User: The target is TsaE, a tRNA threonylcarbamoyladenosine biosynthesis protein from Candidatus Endolissoclinum faulkneri, and the binder is a 122-residue nanobody.

Target sequence: MLKYVLLDNLNATQNLASFLAKRATIGMAILLKGSLGAGKTELSRAFVRAWLNEPNAEVPSPSFTMVQFYESTRGTVCHCDLYYLSNPGQIDGLGLEEAFDESIVLVEWPDQLGMHIPFNRLELTLEVCDSCEWRIANLIPYGTWINHFSDLNKLFLDF

Starting nanobody: QVQLVESGGGLVQAGGSLRLSCAASGLTSSIKFMGWFRQAPGKEREFVAAIARKDFTIYADSVKGRFTISRDNSKNTQYLQMNSLKPEDTAVYYCAAGTSNIITDEAFYPYWGQGTQVTVSS

The two are predicted to dock like this:
């Protein structure tokens, strides 16, 4: 079932990221779609900070390195950005199949994954309102992500 | 207290147009958006469109390109312009006001109008 969430300020984005980080377990993925500047990296950064419980952690964009790992006692988050991927064969060299099994994987620009798209994923599309600085998050859960959508209303009742 | 009153429903032939109005009173700063839902006979109520502050609009896929939501803040009234109507658009249309960031789920709309019937004949 399709869910649309209004992100009308940075706190709304941080609250969504924290909600996802609290429910995520190893073997889950989040596929972040949206145009350049839509806020994919900001959401990823907020997720990693919430996962690590380190609100000021440095989370640089992995656009050029393609992959960055964040280790903790809860497990590992793999932050991946496929913007500069030039051919599908490069995916095998990134270690993503192992990462999908052994960590939480955040993928920016996931259309580049092709046949490597994991079953256990959340598809999260960000759309921008240029005139109002707001975003709309479109959430499509697959696999175990489906089980967490009944709790979404509790997160946003206090907004 | 928030009150919402719909008007403008009626009977129209397929391909025709209608404009629904929702007059609002008692709106508070906790209202994030105004929306329209519809319920066809024997069906669950479904999201149609919503408008947020600064006129940001969201539409259900089934009505994109045919329906336009708008509002006149000076009159505390919102409108749903419905063009290229189809028999499948036949429903009771409800105006609603939402306080949560969840746009498309009726559970997050605490305030509702009485509904106005729209009937599209073939």
């Amino acid at each position: 079932m399709l869910k649309y969430v209004l992100l009308d300020n940075l706190n709304a984005t941080q609250n969504l990221a924290s909600f996802l980080a609290k429910r995520a377990t190893i073997g889950m993925a989040i596929l972040l779609k949206g145009s350049l500047g839509a806020g994919k990296t900001e959401l990823s950064r907020a997720f990693v900070r919430a996962w690590l419980n380190e609100p000021n952690a440095e989370v640089p964009s992995p656009s050029f390195t393609m992959v960055q790992f964040y280790e903790s006692t809860r497990g590992t988050v793999c932050h991946c950005d496929l913007y500069y991927l030039s051919n599908p064969g490069q995916i095998d060299g990134l270690g993503l199949e192992e990462a999908f099994d052994e960590s939480i994987v955040l993928v920016e620009w996931p259309d580049q994954l092709g046949m490597h798209i994991p079953f256990n994923r959340l598809e999260l599309t960000l759309e921008v309102c240029d005139s109002c600085e707001w975003r709309i998050a479109n959430l499509i859960p697959y696999g175990t992500w489906i089980n967490h959508f009944s709790d979404l209303n509790k997160l946003f009742l206090d907004f | 207290q928030v009150q919402l009153v719909e008007s403008g429903g009626g009977l129209v032939q397929a391909g025709g147009s209608l404009r629904l109005s929702c007059a609002a009173s008692g709106l508070t700063s906790s209202i994030k958006f105004m929306g329209w839902f519809r319920q066809a006979p024997g069906k669950e109520r479904e999201f149609v469109a919503a408008i947020a502050r600064k006129d940001f609009t969201i539409y259900a896929d089934s009505v994109k390109g045919r329906f336009t939501i708008s509002r006149d803040n000076s009159k505390n009234t919102q409108y749903l312009q419905m063009n290229s109507l189809k028999p499948e658009d036949t429903a009771v249309y409800y105006c609603a006001a939402g306080t949560s960031n969840i746009i498309t789920d009726e559970a997050f709309y605490p305030y509702w109008g009485q509904g106005t019937q729209v009937t599209v004949s073939s």

Where does the nanobody sit?

Expert: It covers a target strand running from Lys3 to Leu6, the nearby Asp8, a patch around Trp134 and Ile136, and another comprising Leu152, Asn153 and Phe156. The nanobody's CDR3 pairs backbone to backbone with the strand, CDR2 lies against the Trp134 patch, and CDR1 reaches Asp8. Numbering is sequential along each chain and follows no antibody scheme.

Every structure and binding effect described here is computed, not measured. Each round makes substitutions in the template, meaning the best nanobody so far.

User: What does Ala52→Thr in CDR2 do?

Expert: Predicted affinity rises, and this variant becomes the template. Ala52 only grazes the target's Trp134, whereas threonine rests against it, so the extra bulk probably fills some slack. Elsewhere, the binder's Lys32 and Lys54 gain packing on target Leu6 and Trp134 respectively, and its Thr104 gains a hydrogen bond to the backbone of target Tyr4.

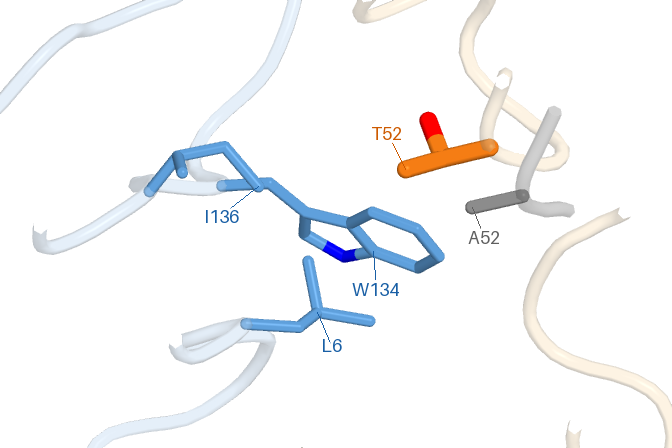
Ala52→Thr, with the old side chain in gray, the new one in orange, and target Leu6, Trp134 and Ile136 in blue. Only one of the repeated predictions is pictured each time, with dashes for its possible hydrogen bonds; only those that persist from model to model count as bonds in the text.

User: And its neighbor, Arg53→Trp?

Expert: Predicted binding is about the same, and the template stays. Arginine lies against target Trp134, while tryptophan finds no lasting partner, suggesting that this contact contributes little.

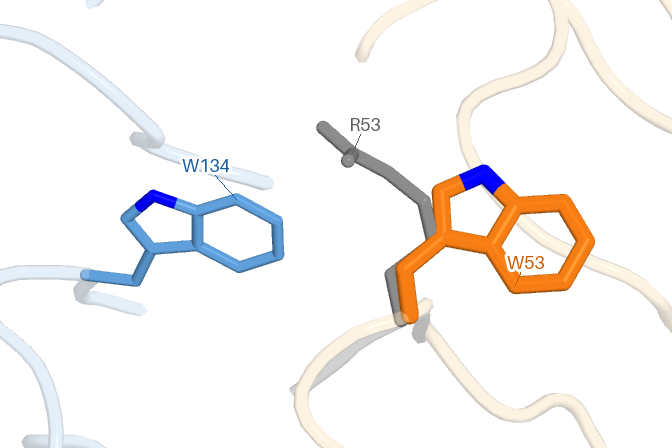
Arg53→Trp beside target Trp134.

User: What about Lys32→Tyr in CDR1?

Expert: It is expected to reduce affinity sharply, so lysine stays. Lys32 packs against target Leu6 and forms a salt bridge with Asp8, which neutral tyrosine cannot replace. That loss is a plausible cause, but the variant cannot be placed reliably on the target, so its contacts are unknown.

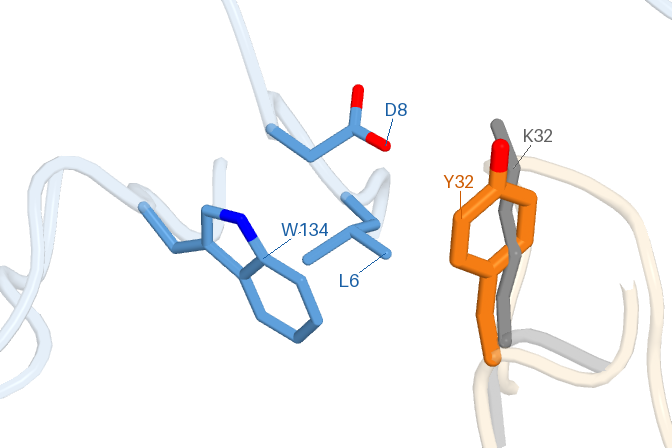
Lys32→Tyr with target Leu6, Asp8 and Trp134.

User: How does Ile103→Asp in CDR3 fare?

Expert: Predicted affinity falls steeply, and the substitution is dropped. Ile103 pairs its backbone with target Tyr4 and nestles among Tyr4, Leu6 and Ile136. No dependable structure emerges for the variant's complex, but burying a charge among those hydrophobic side chains is likely to be costly.

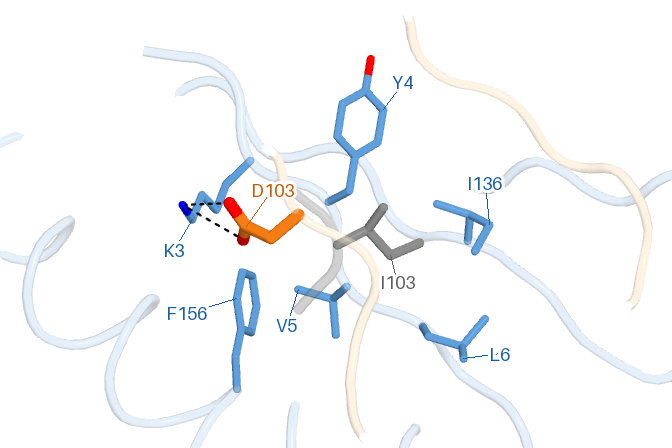
Ile103→Asp among target Tyr4, Val5, Leu6 and Ile136.

User: Suppose Phe33→Gly in CDR1 comes together with Ile103→Val?

Expert: The predicted effect is strongly negative, and neither is kept. In the template, Phe33 brushes target Leu6, which Ile103 also contacts. Both substitutions remove hydrophobic bulk, and glycine may loosen CDR1. The variant's placement is uncertain, however, and the two effects cannot be separated.

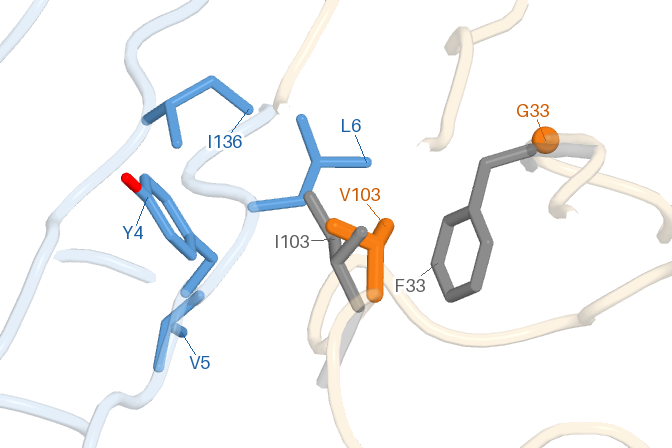
Phe33→Gly and Ile103→Val laid onto the earlier design's pose, with target Tyr4, Val5, Leu6 and Ile136.

User: What happens with Phe56→Met in CDR2?

Expert: It is predicted to boost binding and joins the template. Phenylalanine contacts target Val128, Cys129, Arg135 and Ile136; methionine keeps these and adds Trp134. Its flexible chain may follow this surface better than a rigid ring. The binder's Phe33 also settles against target Leu6.

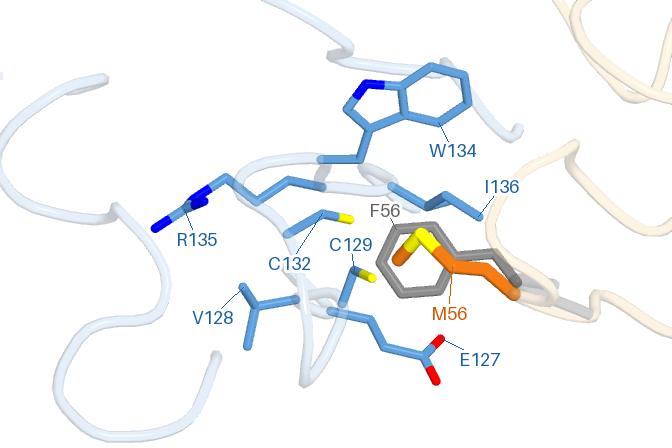
Phe56→Met with target Val128, Cys129, Trp134, Arg135 and Ile136.

User: And Phe108→Ile in CDR3?

Expert: Predicted affinity holds roughly steady, so the template is unchanged. Either side chain leans on target Asn153, which apparently has no particular need for an aromatic partner.

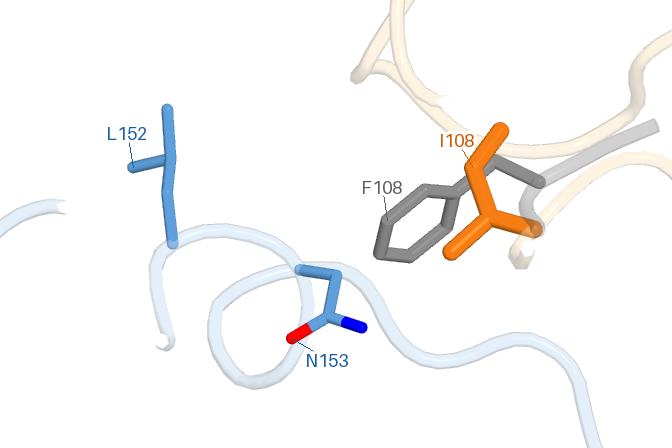
Phe108→Ile near target Leu152 and Asn153.

User: What comes of pairing Phe33→Tyr with Thr57→Pro in CDR2?

Expert: The predicted effect is neutral, and neither is adopted. Tyrosine preserves the ring's packing against target Leu6. Thr57 hardly reaches target Glu127 and proline makes no consistent contact, so little seems to be at stake there.

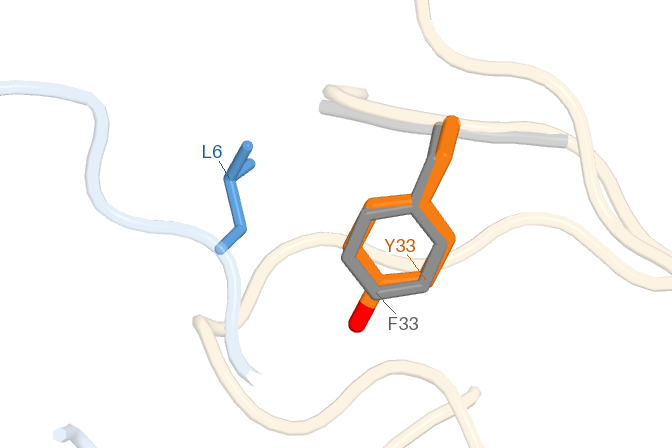
Phe33→Tyr beside target Leu6.

User: What does Thr52→Trp do?

Expert: It is predicted to diminish binding greatly, so threonine remains. Thr52 fits against target Trp134, while the tryptophan variant has no trustworthy placement. Since threonine improves on alanine, the likely explanation is a space that accepts a little extra volume but cannot hold an indole ring.

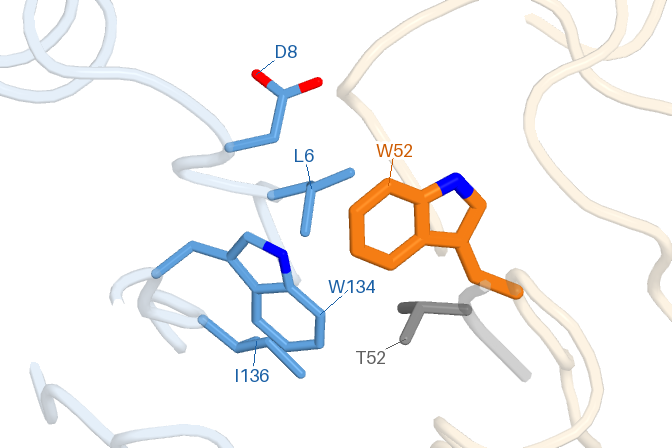
Thr52→Trp with target Leu6, Asp8, Trp134 and Ile136.

User: How does Lys32→Tyr behave on the current template?

Expert: Predicted affinity falls again, and lysine is retained. This time the contacts can be read: tyrosine still touches target Leu6 but loses the packing and salt bridge with Asp8. The binder's Asn101 also loses its hydrogen bond to Asp8, and its Ile102 trades target Val5 for Asn153. This supports the idea that the charge pair matters.

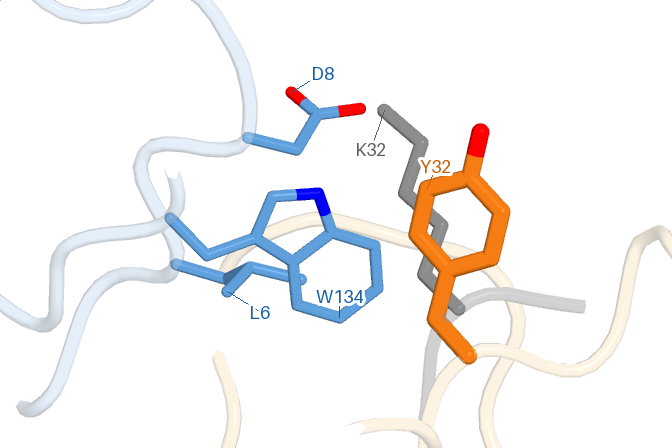
Lys32→Tyr near target Leu6, Asp8 and Trp134.

User: And Phe33→Arg?

Expert: A large drop in affinity is predicted, so Phe33 stays. Its ring lies against target Leu6, whereas arginine holds no stable contact with the target. A charged side chain seems poorly suited to this hydrophobic spot.

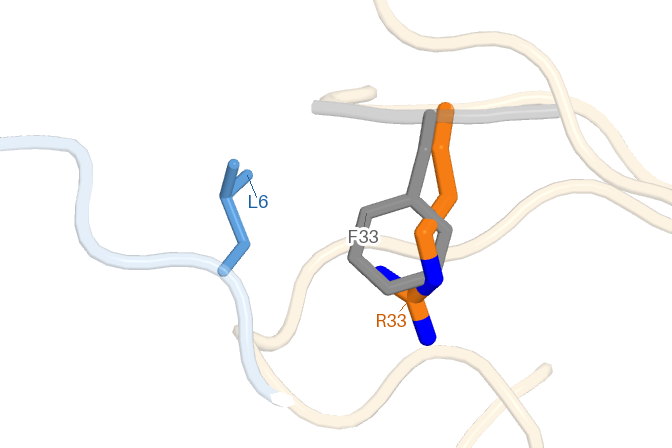
Phe33→Arg beside target Leu6.

User: What about Phe108→Asn?

Expert: This substitution is expected to enhance affinity and is carried forward. Phenylalanine presses on target Asn153, while asparagine only skims Asn153 and Leu157, and the binder's Asp105 now packs against Asn153. Given that isoleucine makes no difference, a small polar residue may let the loop settle better, though the contacts explain the gain only partly.

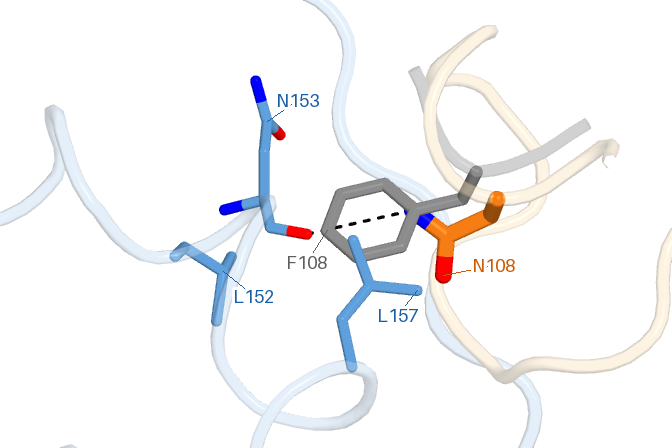
Phe108→Asn with target Leu152, Asn153 and Leu157.

User: How does Asp105→Ser in CDR3 compare?

Expert: Predicted binding is essentially unchanged, and the template keeps aspartate. Both residues touch target Asn153 and hydrogen-bond to it, so the negative charge appears dispensable.

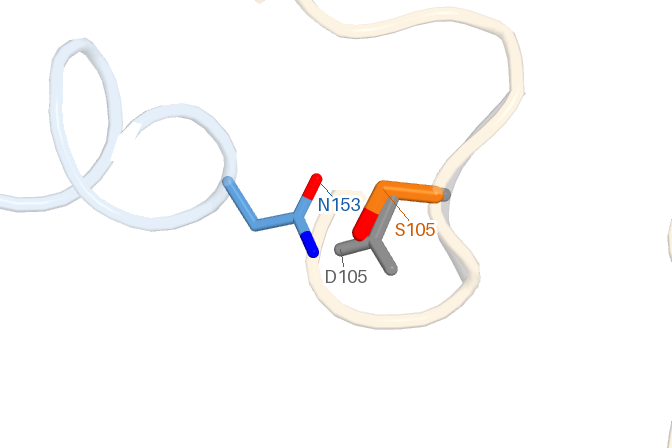
Asp105→Ser beside target Asn153.

User: What if a round combines Phe33→Trp and Asp105→Glu?

Expert: Predicted affinity falls a long way, and both are discarded. Tryptophan reaches target Ile136 as well as Leu6. Glutamate still touches target Asn153 but exchanges the hydrogen bond for a salt bridge with Lys3.

Although the binder's Asn101 gains packing on target Leu6, its Lys32 and Ile103 lose packing on Asp8 and Ile136 respectively, and its Thr104 loses the hydrogen bond to Tyr4. The larger side chains may displace their neighbors, but neither can be blamed individually.

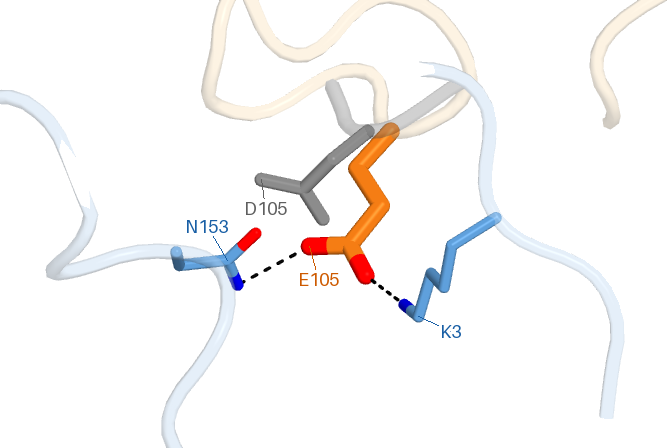
Asp105→Glu with target Lys3 and Asn153.

User: And Ile103→Leu?

Expert: Expected affinity hardly moves, so isoleucine stays. Leucine preserves the backbone pairing with target Tyr4 and the packing on Tyr4 and Leu6, while swapping Ile136 for Val5. The position seems to accept either shape of a similarly sized hydrophobic residue.

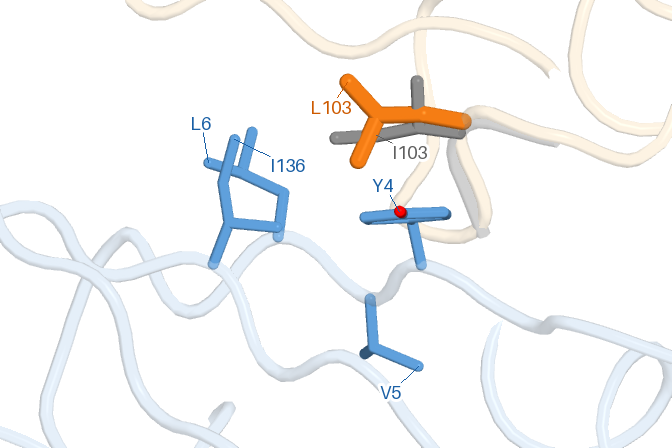
Ile103→Leu among target Tyr4, Val5, Leu6 and Ile136.

User: What about Thr104→Asn together with Asp105→Ser, both in CDR3?

Expert: The predicted effect is positive, and the pair enters the template. Like threonine, Asn104 rests on target Tyr4 and hydrogen-bonds to its backbone, but it also bonds to the backbone of Leu2. Ser105 maintains aspartate's contacts with target Asn153. Because serine alone is neutral on the same template, the longer reach of the asparagine amide probably supplies the gain, although it could depend on having serine alongside.

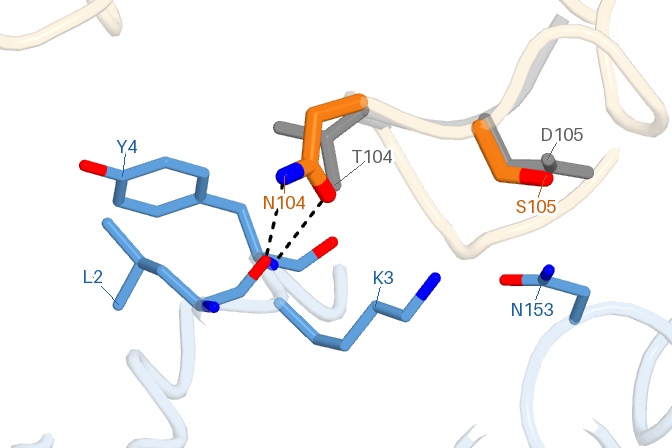
Thr104→Asn and Asp105→Ser with target Leu2, Lys3, Tyr4 and Asn153.

User: What does Phe33→Leu do?

Expert: It is expected to reduce affinity and is not kept. Leucine makes only glancing contact with target Leu6, where phenylalanine packs. The binder's Thr52 picks up Leu6, but its Lys32, Met56 and Ile102 lose contact with target Leu6, Val128 and Asn153 respectively. Hydrophobicity alone seems insufficient without the ring's reach and shape.

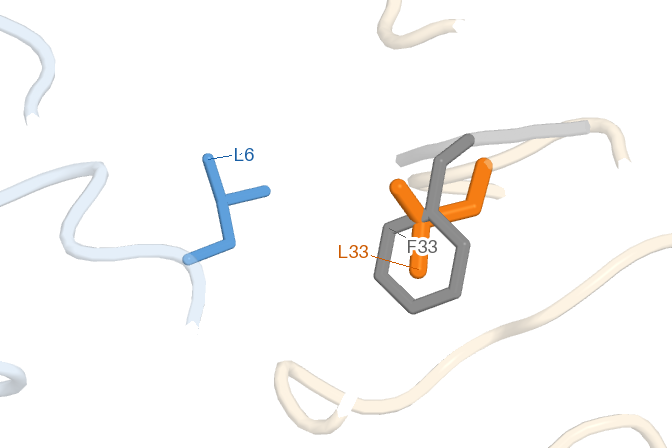
Phe33→Leu beside target Leu6.

User: And Thr99→Arg with Asn101→Ser in CDR3?

Expert: Together they are predicted to diminish binding, so the template stands. Neither residue at position 99 engages the target steadily. Ser101 keeps the backbone pairing with target Leu6 and the packing on Phe156, but lacks asparagine's side-chain hydrogen bonds to Asp8 and the Leu6 backbone.

The binder's Lys32 gains contact with target Trp134, while its Ile102 loses Phe156, its Ser105 loses packing on Asn153, and its Asn108 loses a hydrogen bond that the template makes to the Asn153 backbone. The missing amide is a plausible cause, but arginine may contribute.

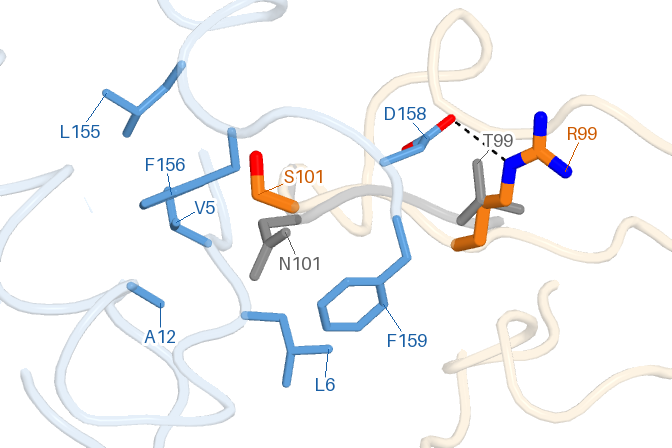
Thr99→Arg and Asn101→Ser with target residues including Val5, Leu6 and Phe156.

User: Which design comes out best overall?

Expert: The best carries Ala52→Thr, Phe56→Met, Thr104→Asn, Asp105→Ser and Phe108→Asn. Its predicted binding is far better than that of the starting nanobody, and its interface is modelled with confidence.

Final sequence: QVQLVESGGGLVQAGGSLRLSCAASGLTSSIKFMGWFRQAPGKEREFVAAITRKDMTIYADSVKGRFTISRDNSKNTQYLQMNSLKPEDTAVYYCAAGTSNIINSEANYPYWGQGTQVTVSS

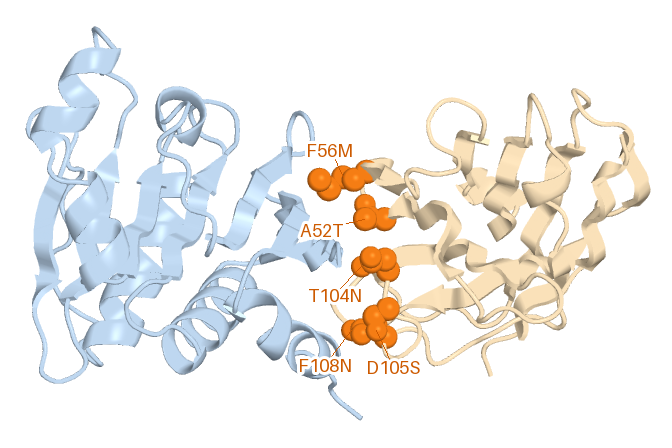
The whole final complex, with the target in pale blue, the binder in pale orange, and side chains that differ from the start as orange spheres.

User: What does this target want from a binder?

Expert: The predictions favor a CDR3 that pairs with the target's backbone at Tyr4 and Leu6. On the binder, that goes with isoleucine or leucine at 103 for hydrophobic packing, flanked by asparagines at 101 and 104 for hydrogen bonds, though the evidence for both asparagines comes from paired substitutions. Facing target Asn153, aspartate or serine serves at 105, and asparagine is preferred to phenylalanine or isoleucine at 108.

In CDR1, they favor lysine at 32 opposite target Asp8, and phenylalanine, or perhaps tyrosine, at 33 against target Leu6. In CDR2, compact threonine at 52 and flexible methionine at 56 suit the target's Trp134 patch.

They argue against aspartate at 103, tyrosine at 32, arginine or leucine at 33, and tryptophan at 52. Enlarging 33 and 105 together is also disfavored: new contacts, even a salt bridge, need not raise predicted affinity when neighboring ones are lost.